Side-chain swaps in a nanobody against a peptidase M23 protein

The surface that this nanobody covered was mostly loop, with a little helix, and it offered both hydrophobic side chains and exposed backbone. It belonged to a peptidase M23 domain-containing protein from Microbacteriaceae. Every structure and binding outcome here was predicted by computer, with nothing measured.

The target sequence, possibly one domain of the protein: MGAAAQDATTAWAWPLTPPWRVLRGFEAPKTHYSAGHRGIDMPAQLADAIHSPTSSTVYFAGMVAGRPVLTLQSSDGLLLSFEPVKTTLAKGEPVARGEEVARVASGGHCDQRCVHFGVRREGEYVSPLLFFGGVPRAVLLPLD

The starting nanobody: EVQLVESGGGLVQAGGSLRLSCVASGITDPLYAMAWYRQPPGNERDWVATIIGNQIQYADSVKGRFTVSRDNAKNTLYLQMNSLEPEDTATYYCWDLLRQIWGQGTLVTVSS

The two are predicted to dock like this:
Amino acid sequence: MGAAAQDATTAWAWPLTPPWRVLRGFEAPKTHYSAGHRGIDMPAQLADAIHSPTSSTVYFAGMVAGRPVLTLQSSDGLLLSFEPVKTTLAKGEPVARGEEVARVASGGHCDQRCVHFGVRREGEYVSPLLFFGGVPRAVLLPLD
Amino acid sequence: EVQLVESGGGLVQAGGSLRLSCVASGITDPLYAMAWYRQPPGNERDWVATIIGNQIQYADSVKGRFTVSRDNAKNTLYLQMNSLEPEDTATYYCWDLLRQIWGQGTLVTVSS
Repeated sequence: MGAAAQDATTAWAWPLTPPWRVLRGFEAPKTHYSAGHRGIDMPAQLADAIHSPTSSTVYFAGMVAGRPVLTLQSSDGLLLSFEPVKTTLAKGEPVARGEEVARVASGGHCDQRCVHFGVRREGEYVSPLLFFGGVPRAVLLPLD
Repeated sequence: EVQLVESGGGLVQAGGSLRLSCVASGITDPLYAMAWYRQPPGNERDWVATIIGNQIQYADSVKGRFTVSRDNAKNTLYLQMNSLEPEDTATYYCWDLLRQIWGQGTLVTVSS
């Protein structure tokens, strides 16, 4: 039934204020040597607010290869990463769905034009778009 | 191979209506993350609307006039365009956000 399934998989809140635009979508690597795209790039400007898509705990906040990164862990164990973003939150802090958790920073391939949002499930990157439509997580579809 | 094919474009007078279709083939049940874009003559593609599952967002320039819908049984995305203005003249494209593929486009011309 839709109501019970949606209680378990409430659609994620979009991380930026509308409009909901995606500049570059998720691209699984086609070969071992191809990087693909490990998330989505959403248009954004420096200092735009980033909101948590779902209730989470801060998993990591810091610099990764010269890029400021925030990673949240959802209650069902997904890892949600944003870059380049700066935050005042520290590892272990709980955050609510829709709560401001970071602001867009400079750096990385997005540098002042976008923010990259990636999702890992059990160590594997999946398209973040799968979570915004209200589909139950227990029946998440394969990307292909 | 996965393909998106738009149709329903044509010539219409200002104030008129058109319904565009985007039919997906080569997949079973297209994913629900789709968008409409349009390219006015001599310009870049502009975002029109995005639909993800049952959530829809429109560009300000088309809110209240355009409506996105989907028929899962037909693997078809629709754009109902009402109260058309000459500024709506463009080639309209559908875009599959998950598969990163564009349709071929359908031309809409709105005469004054």

Numbering ran sequentially along each chain, without an antibody scheme. At the outset, the nanobody's CDR1 lay by target Leu129, Leu130 and Val135, its CDR2 by target Trp14, Trp20 and Phe132, and its CDR3 between target Val22, Gly25 and those same leucines. Each trial made swaps in the best design so far, the template.

1. Methionine in place of Ile52, with asparagine in place of Gln100, left predicted affinity about flat. In CDR2, the flexible methionine kept isoleucine's contacts with target Trp14 and Phe132 and also reached Trp20 and Leu129. In CDR3, position 100 traded a hydrogen bond to the target's Gly25 backbone for one to Glu27. Binder Trp95 picked up target Val22, but binder Tyr32 left target Gly133 and binder Gln55 lost its hydrogen bond. Gains and losses may have cancelled, and the template stayed.

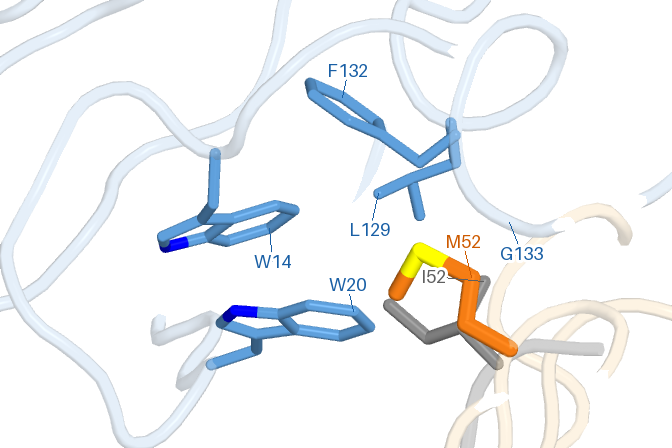
Methionine (orange) in place of Ile52 (gray), with target Trp14, Trp20, Leu129 and Phe132 in blue. Throughout, dashed lines are the polar contacts of just the one model drawn; the description keeps to bonds found in a majority of the models.

2. For phenylalanine in place of both Ile56 and Leu97, and histidine in place of Leu98, the model reported impaired binding. Ile56 had only grazed target Trp20, whereas the CDR3 leucines had covered target Val22, Leu129 and Leu130. Flat rings may fit that aliphatic patch less well, but the variant had no reliable pose to check this against. It was dropped.

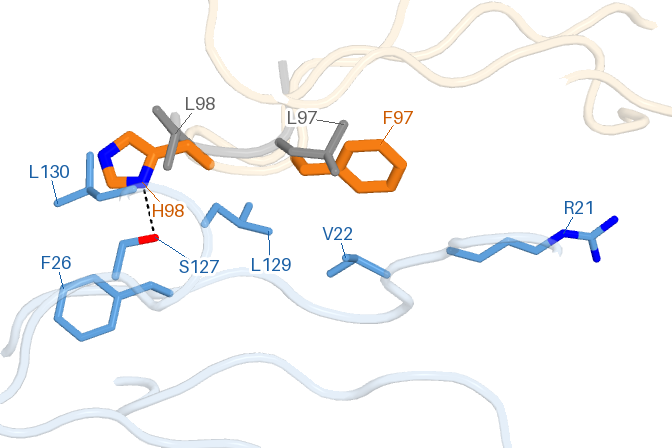
Phenylalanine and histidine in place of Leu97 and Leu98, near target Val22, Leu129 and Leu130.

3. With glutamate in place of Gln55 and lysine in place of Gln57, the hold on the target was expected to weaken. Both CDR2 glutamines had rested against target Trp20, and Gln55 had hydrogen-bonded to the target's Phe132 backbone. New charges beside a hydrophobic surface may have been costly, although the model could not place them with confidence. Neither swap was kept.

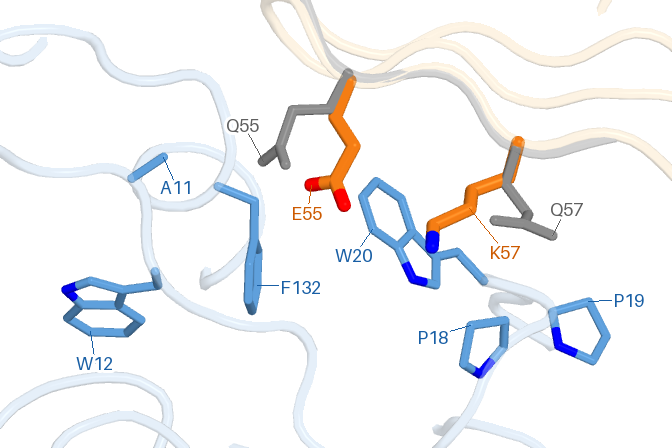
Glutamate and lysine in place of Gln55 and Gln57, overlaid on the template's pose near target Pro19, Trp20 and Phe132.

4. Lysine in place of Leu97, with isoleucine in place of Leu98, sent predicted affinity far down. The new contacts were uncertain, but Leu97 had sat against target Val22 and Leu129, where a lysine would probably shed water without finding a partner for its charge. Isoleucine, branching nearer the backbone, may also have fitted target Leu129 and Leu130 poorly. The template kept its leucines.

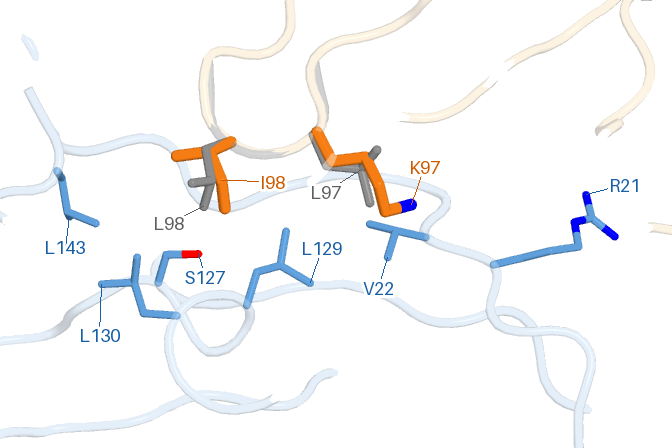
Lysine and isoleucine in place of Leu97 and Leu98, overlaid on the template's pose near target Val22, Leu129 and Leu130.

5. For methionine in place of Leu31 and isoleucine in place of Gly53, the model returned poorer binding. Leu31 in CDR1 had made no lasting contact, and Gly53 in CDR2 had just brushed target Gly133. Those contacts explained little, and no dependable pose emerged, though the loop may have needed glycine's small size or flexibility. The template stood.

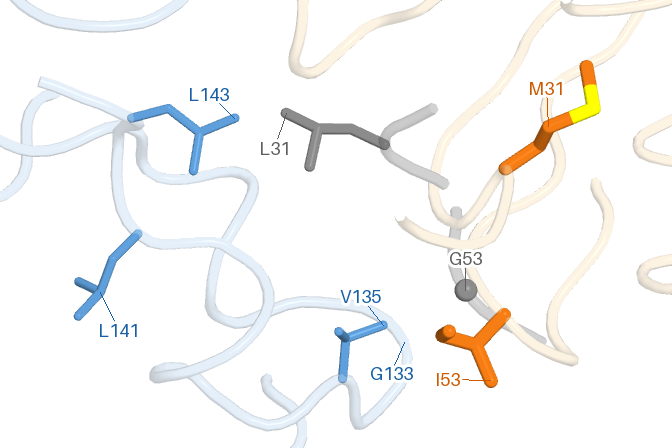
Isoleucine and methionine in place of Gly53 and Leu31, with target Gly133, Val135, Leu141 and Leu143.

6. With valine in place of Tyr32 and serine in place of Asn54, binding was predicted to loosen. Tyr32 had hydrogen-bonded to the target's Leu130 backbone and leaned on its Gly133 and Val135, while Asn54 had scarcely reached that glycine. Valine may have been too short to cover this patch well, but its placement was uncertain and the swaps were not separated. Both were discarded.

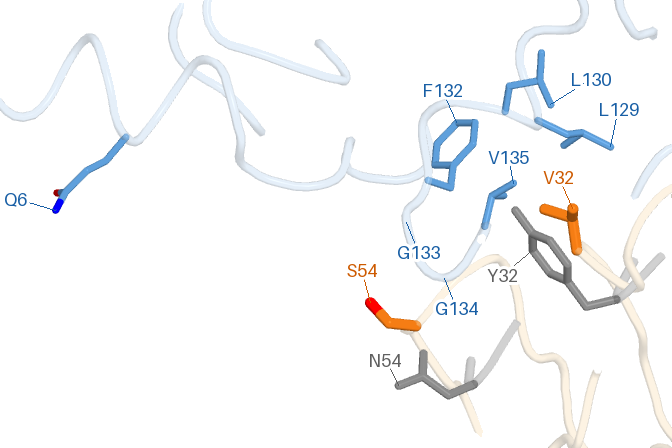
Valine and serine in place of Tyr32 and Asn54, near target Leu130, Gly133 and Val135.

7. Valine in place of Ala33, with phenylalanine in place of Ile52, brought computed affinity down. Ala33 had touched target Leu129, and Ile52 had fitted against target Trp14 and Phe132. A rigid ring may have crowded those aromatic residues, though there was no trustworthy pose to show it. The template was unchanged.

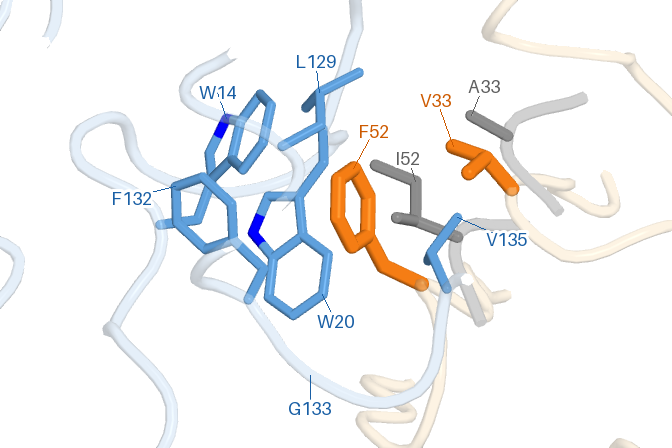
Phenylalanine and valine in place of Ile52 and Ala33, near target Trp14, Trp20, Leu129 and Phe132.

8. For phenylalanine in place of Ile52 and tyrosine in place of Gln57, the model gave severely impaired binding. Gln57 had lain along target Pro19 and Trp20, so both swaps added bulk where CDR2 was already in contact. The pose was unresolved, but a second loss involving Phe52 suggested limited room there. Neither swap went forward.

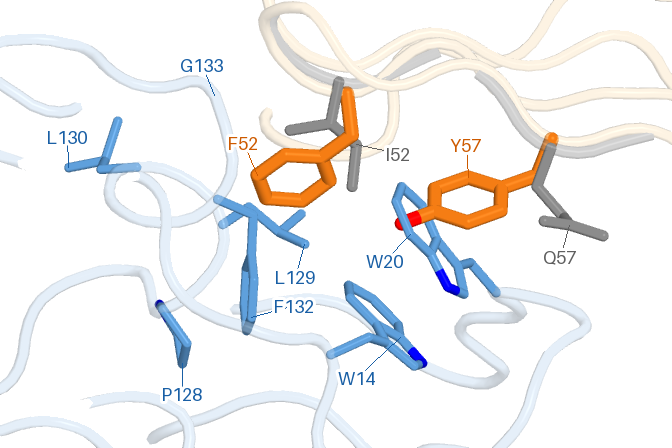
Phenylalanine and tyrosine in place of Ile52 and Gln57, overlaid on the template's pose near target Trp14, Trp20 and Phe132.

9. With isoleucine in place of Asp29 and leucine in place of Ala33, the grip on the target was expected to strengthen. Leu33 kept alanine's contact with target Leu129 and extended to Val135, while Ile29 skimmed target Val139, where aspartate had made no steady contact. The pose shifted: binder Tyr32 gave up its hydrogen bond and target Gly133 for Pro136 and Val139, and binder Val2 met target Leu143. Broader hydrophobic coverage by CDR1 probably helped, and the pair entered the template together.

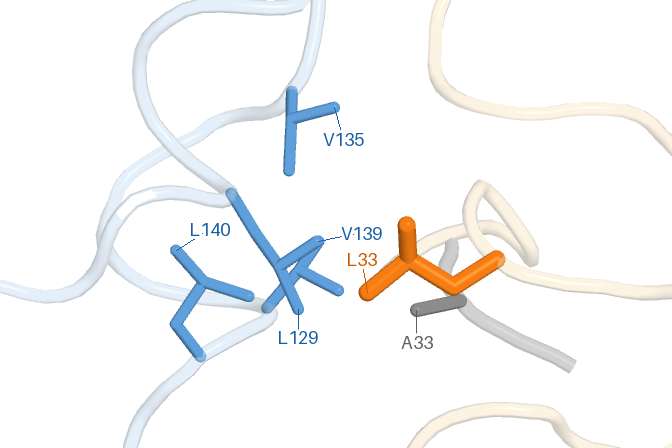
Leucine in place of Ala33, with target Leu129, Val135 and Val139.

10. Phenylalanine in place of Ile27, glutamate in place of Arg99 and tyrosine in place of Gln100 drove predicted affinity sharply down. In the template, Ile27 and Arg99 had touched target Leu143, and Arg99 and Gln100 had hydrogen-bonded to the target backbone at Val139 and Val22, respectively. Reversed charge or added bulk could have disrupted this arrangement, but no reliable pose showed which. All were set aside.

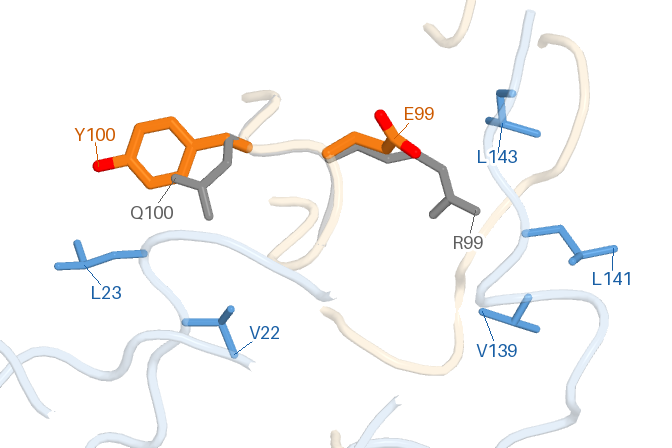
Tyrosine and glutamate in place of Gln100 and Arg99, overlaid on the template's pose near target Val22, Val139 and Leu143.

11. For glutamate in place of Gln55, lysine in place of Arg99 and asparagine in place of Gln100, the model reported improved binding. Glu55 stayed on target Trp20 without glutamine's backbone hydrogen bonds, and Lys99 made no steady contact. Position 100 left target Val22 to rest on Gly25 and bond to the Phe26 backbone. As the pose shifted, some packing on target Pro18, Val139 and Leu143 went, but binder Trp47 met target Arg21, and binder Tyr37 and Thr50 bonded to the target backbone at Val22 and Trp20. Glu55 and Asn100 had each appeared earlier in variants that gained nothing, so the benefit may have come from this overall reseating. All three swaps joined the template.

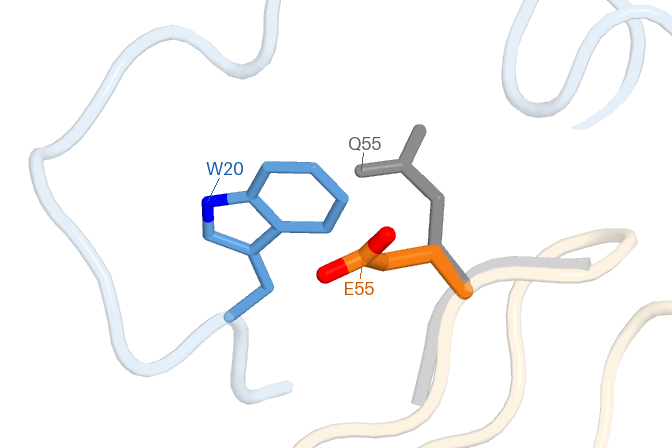
Glutamate in place of Gln55 beside target Trp20, with the earlier binder overlaid on the new pose.

12. With alanine in place of Leu98 and tyrosine in place of Asn100, binding was predicted to weaken greatly. Alanine probably fell short of target Leu130, which leucine had reached, and tyrosine may not have fitted where asparagine had nestled against target Gly25 and Phe26. The variant could not be placed reliably, and the template stayed.

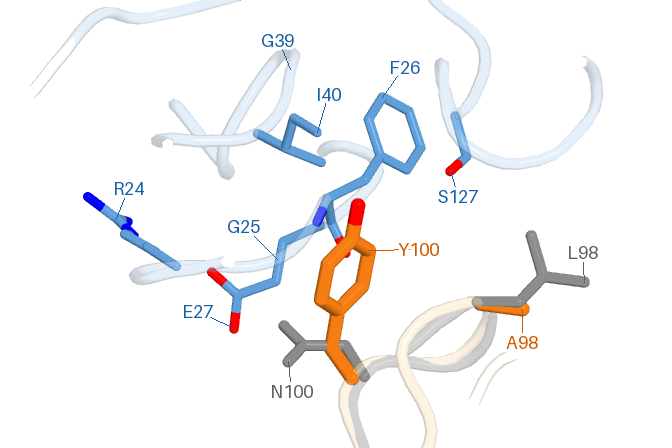
Tyrosine and alanine in place of Asn100 and Leu98, overlaid on the template's pose near target Gly25, Phe26 and Ser127.

13. Phenylalanine in place of Tyr32, with leucine in place of Gln57, lowered computed affinity steeply. Tyr32 had been resting on target Val135, a contact that phenylalanine could plausibly keep. Gln57 had both touched target Trp20 and hydrogen-bonded to its backbone, a bond no leucine side chain can make. That seemed the likelier cost, though the new contacts were unknown. Neither swap was retained.

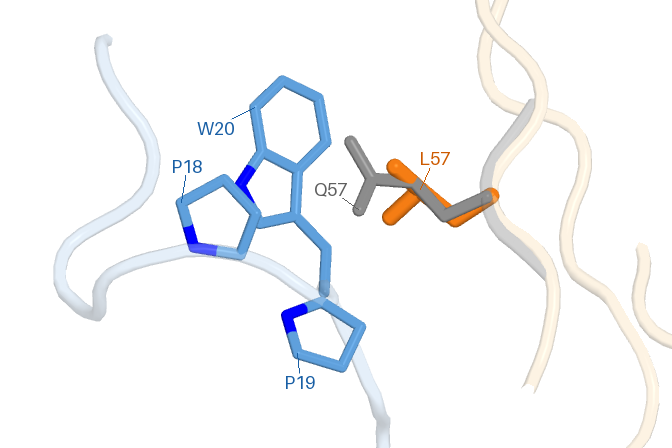
Leucine in place of Gln57, overlaid on the template's pose near target Pro18, Pro19 and Trp20.

14. For valine in place of Tyr32 and glutamine in place of Ile52, the model indicated weaker binding. Val32 kept target Val135 and added Pro136. Gln52 stayed on target Trp20 and hydrogen-bonded to Trp14 and the Gly133 backbone, but lost isoleucine's packing against Trp14 and Phe132, while binder Thr50 stopped packing against target Trp20. The new bonds may not have repaid the cost of burying a polar amide. The template stood.

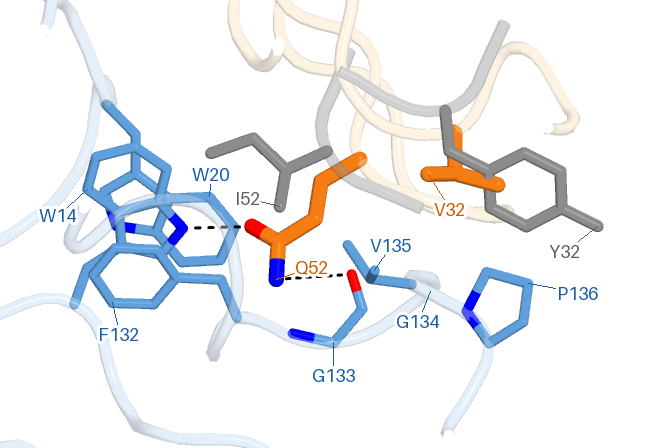
Glutamine and valine in place of Ile52 and Tyr32, near target Trp14, Trp20, Gly133 and Val135.

15. With leucine in place of Tyr32 and valine in place of Ile52, the hold on the target was expected to tighten. Leu32 preserved the contact with target Val135. The smaller Val52 kept target Trp20 but released Trp14 and Phe132, and binder Leu33 now reached that phenylalanine. Trimming these side chains may have let CDR1 settle more snugly. Both swaps were carried forward.

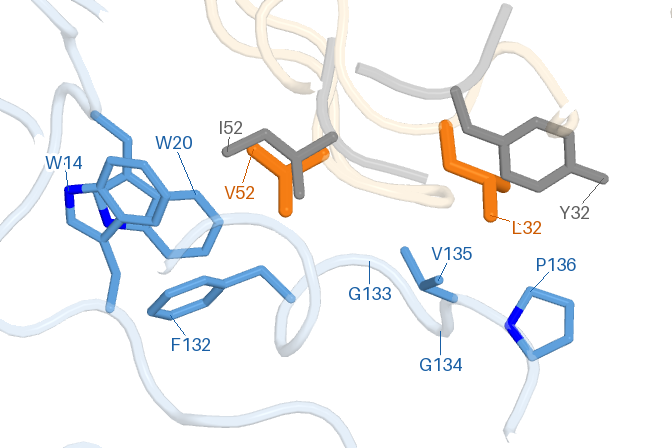
Valine and leucine in place of Ile52 and Tyr32, near target Trp14, Trp20, Phe132 and Val135.

The best design overall combined the swaps of trials 9, 11 and 15. It was predicted to bind far better than the starting nanobody, with moderate confidence in its modelled interface.

Its sequence: EVQLVESGGGLVQAGGSLRLSCVASGITIPLLLMAWYRQPPGNERDWVATIVGNEIQYADSVKGRFTVSRDNAKNTLYLQMNSLEPEDTATYYCWDLLKNIWGQGTLVTVSS

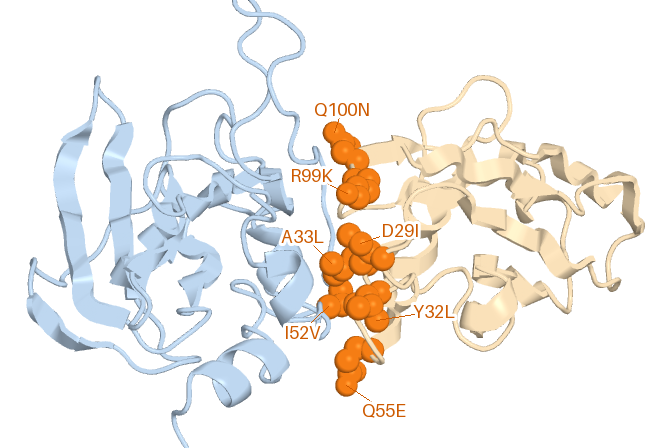
The whole final complex, with the target in pale blue, the binder in pale orange and the side chains that differ from the start as orange spheres.

So what did this target want? Swaps always came in groups, so each preference remained an inference, but the predictions favored aliphatic side chains over its hydrophobic surface. In CDR1, that meant Ile29 on target Val139, Leu32 on target Val135, and Leu33 on target Leu129 and Phe132. In CDR2, it meant a compact Val52 on target Trp20, which binder Glu55 also touched. In CDR3, Leu97 and Leu98, helped by Trp95, covered target Val22, Leu129 and Leu130, while framework Trp47 lay on target Pro19 and Arg21.

Along the exposed backbone, the predictions favored hydrogen-bonding side chains: binder Thr50 and Gln57 for target Trp20, binder Tyr37 for target Val22, and binder Asn100 for target Phe26. They ran against designs with phenylalanine or glutamine at binder position 52, valine or phenylalanine at 32, or tyrosine at 100, and against those that gave up Gly53, Gln57 or the CDR3 leucines.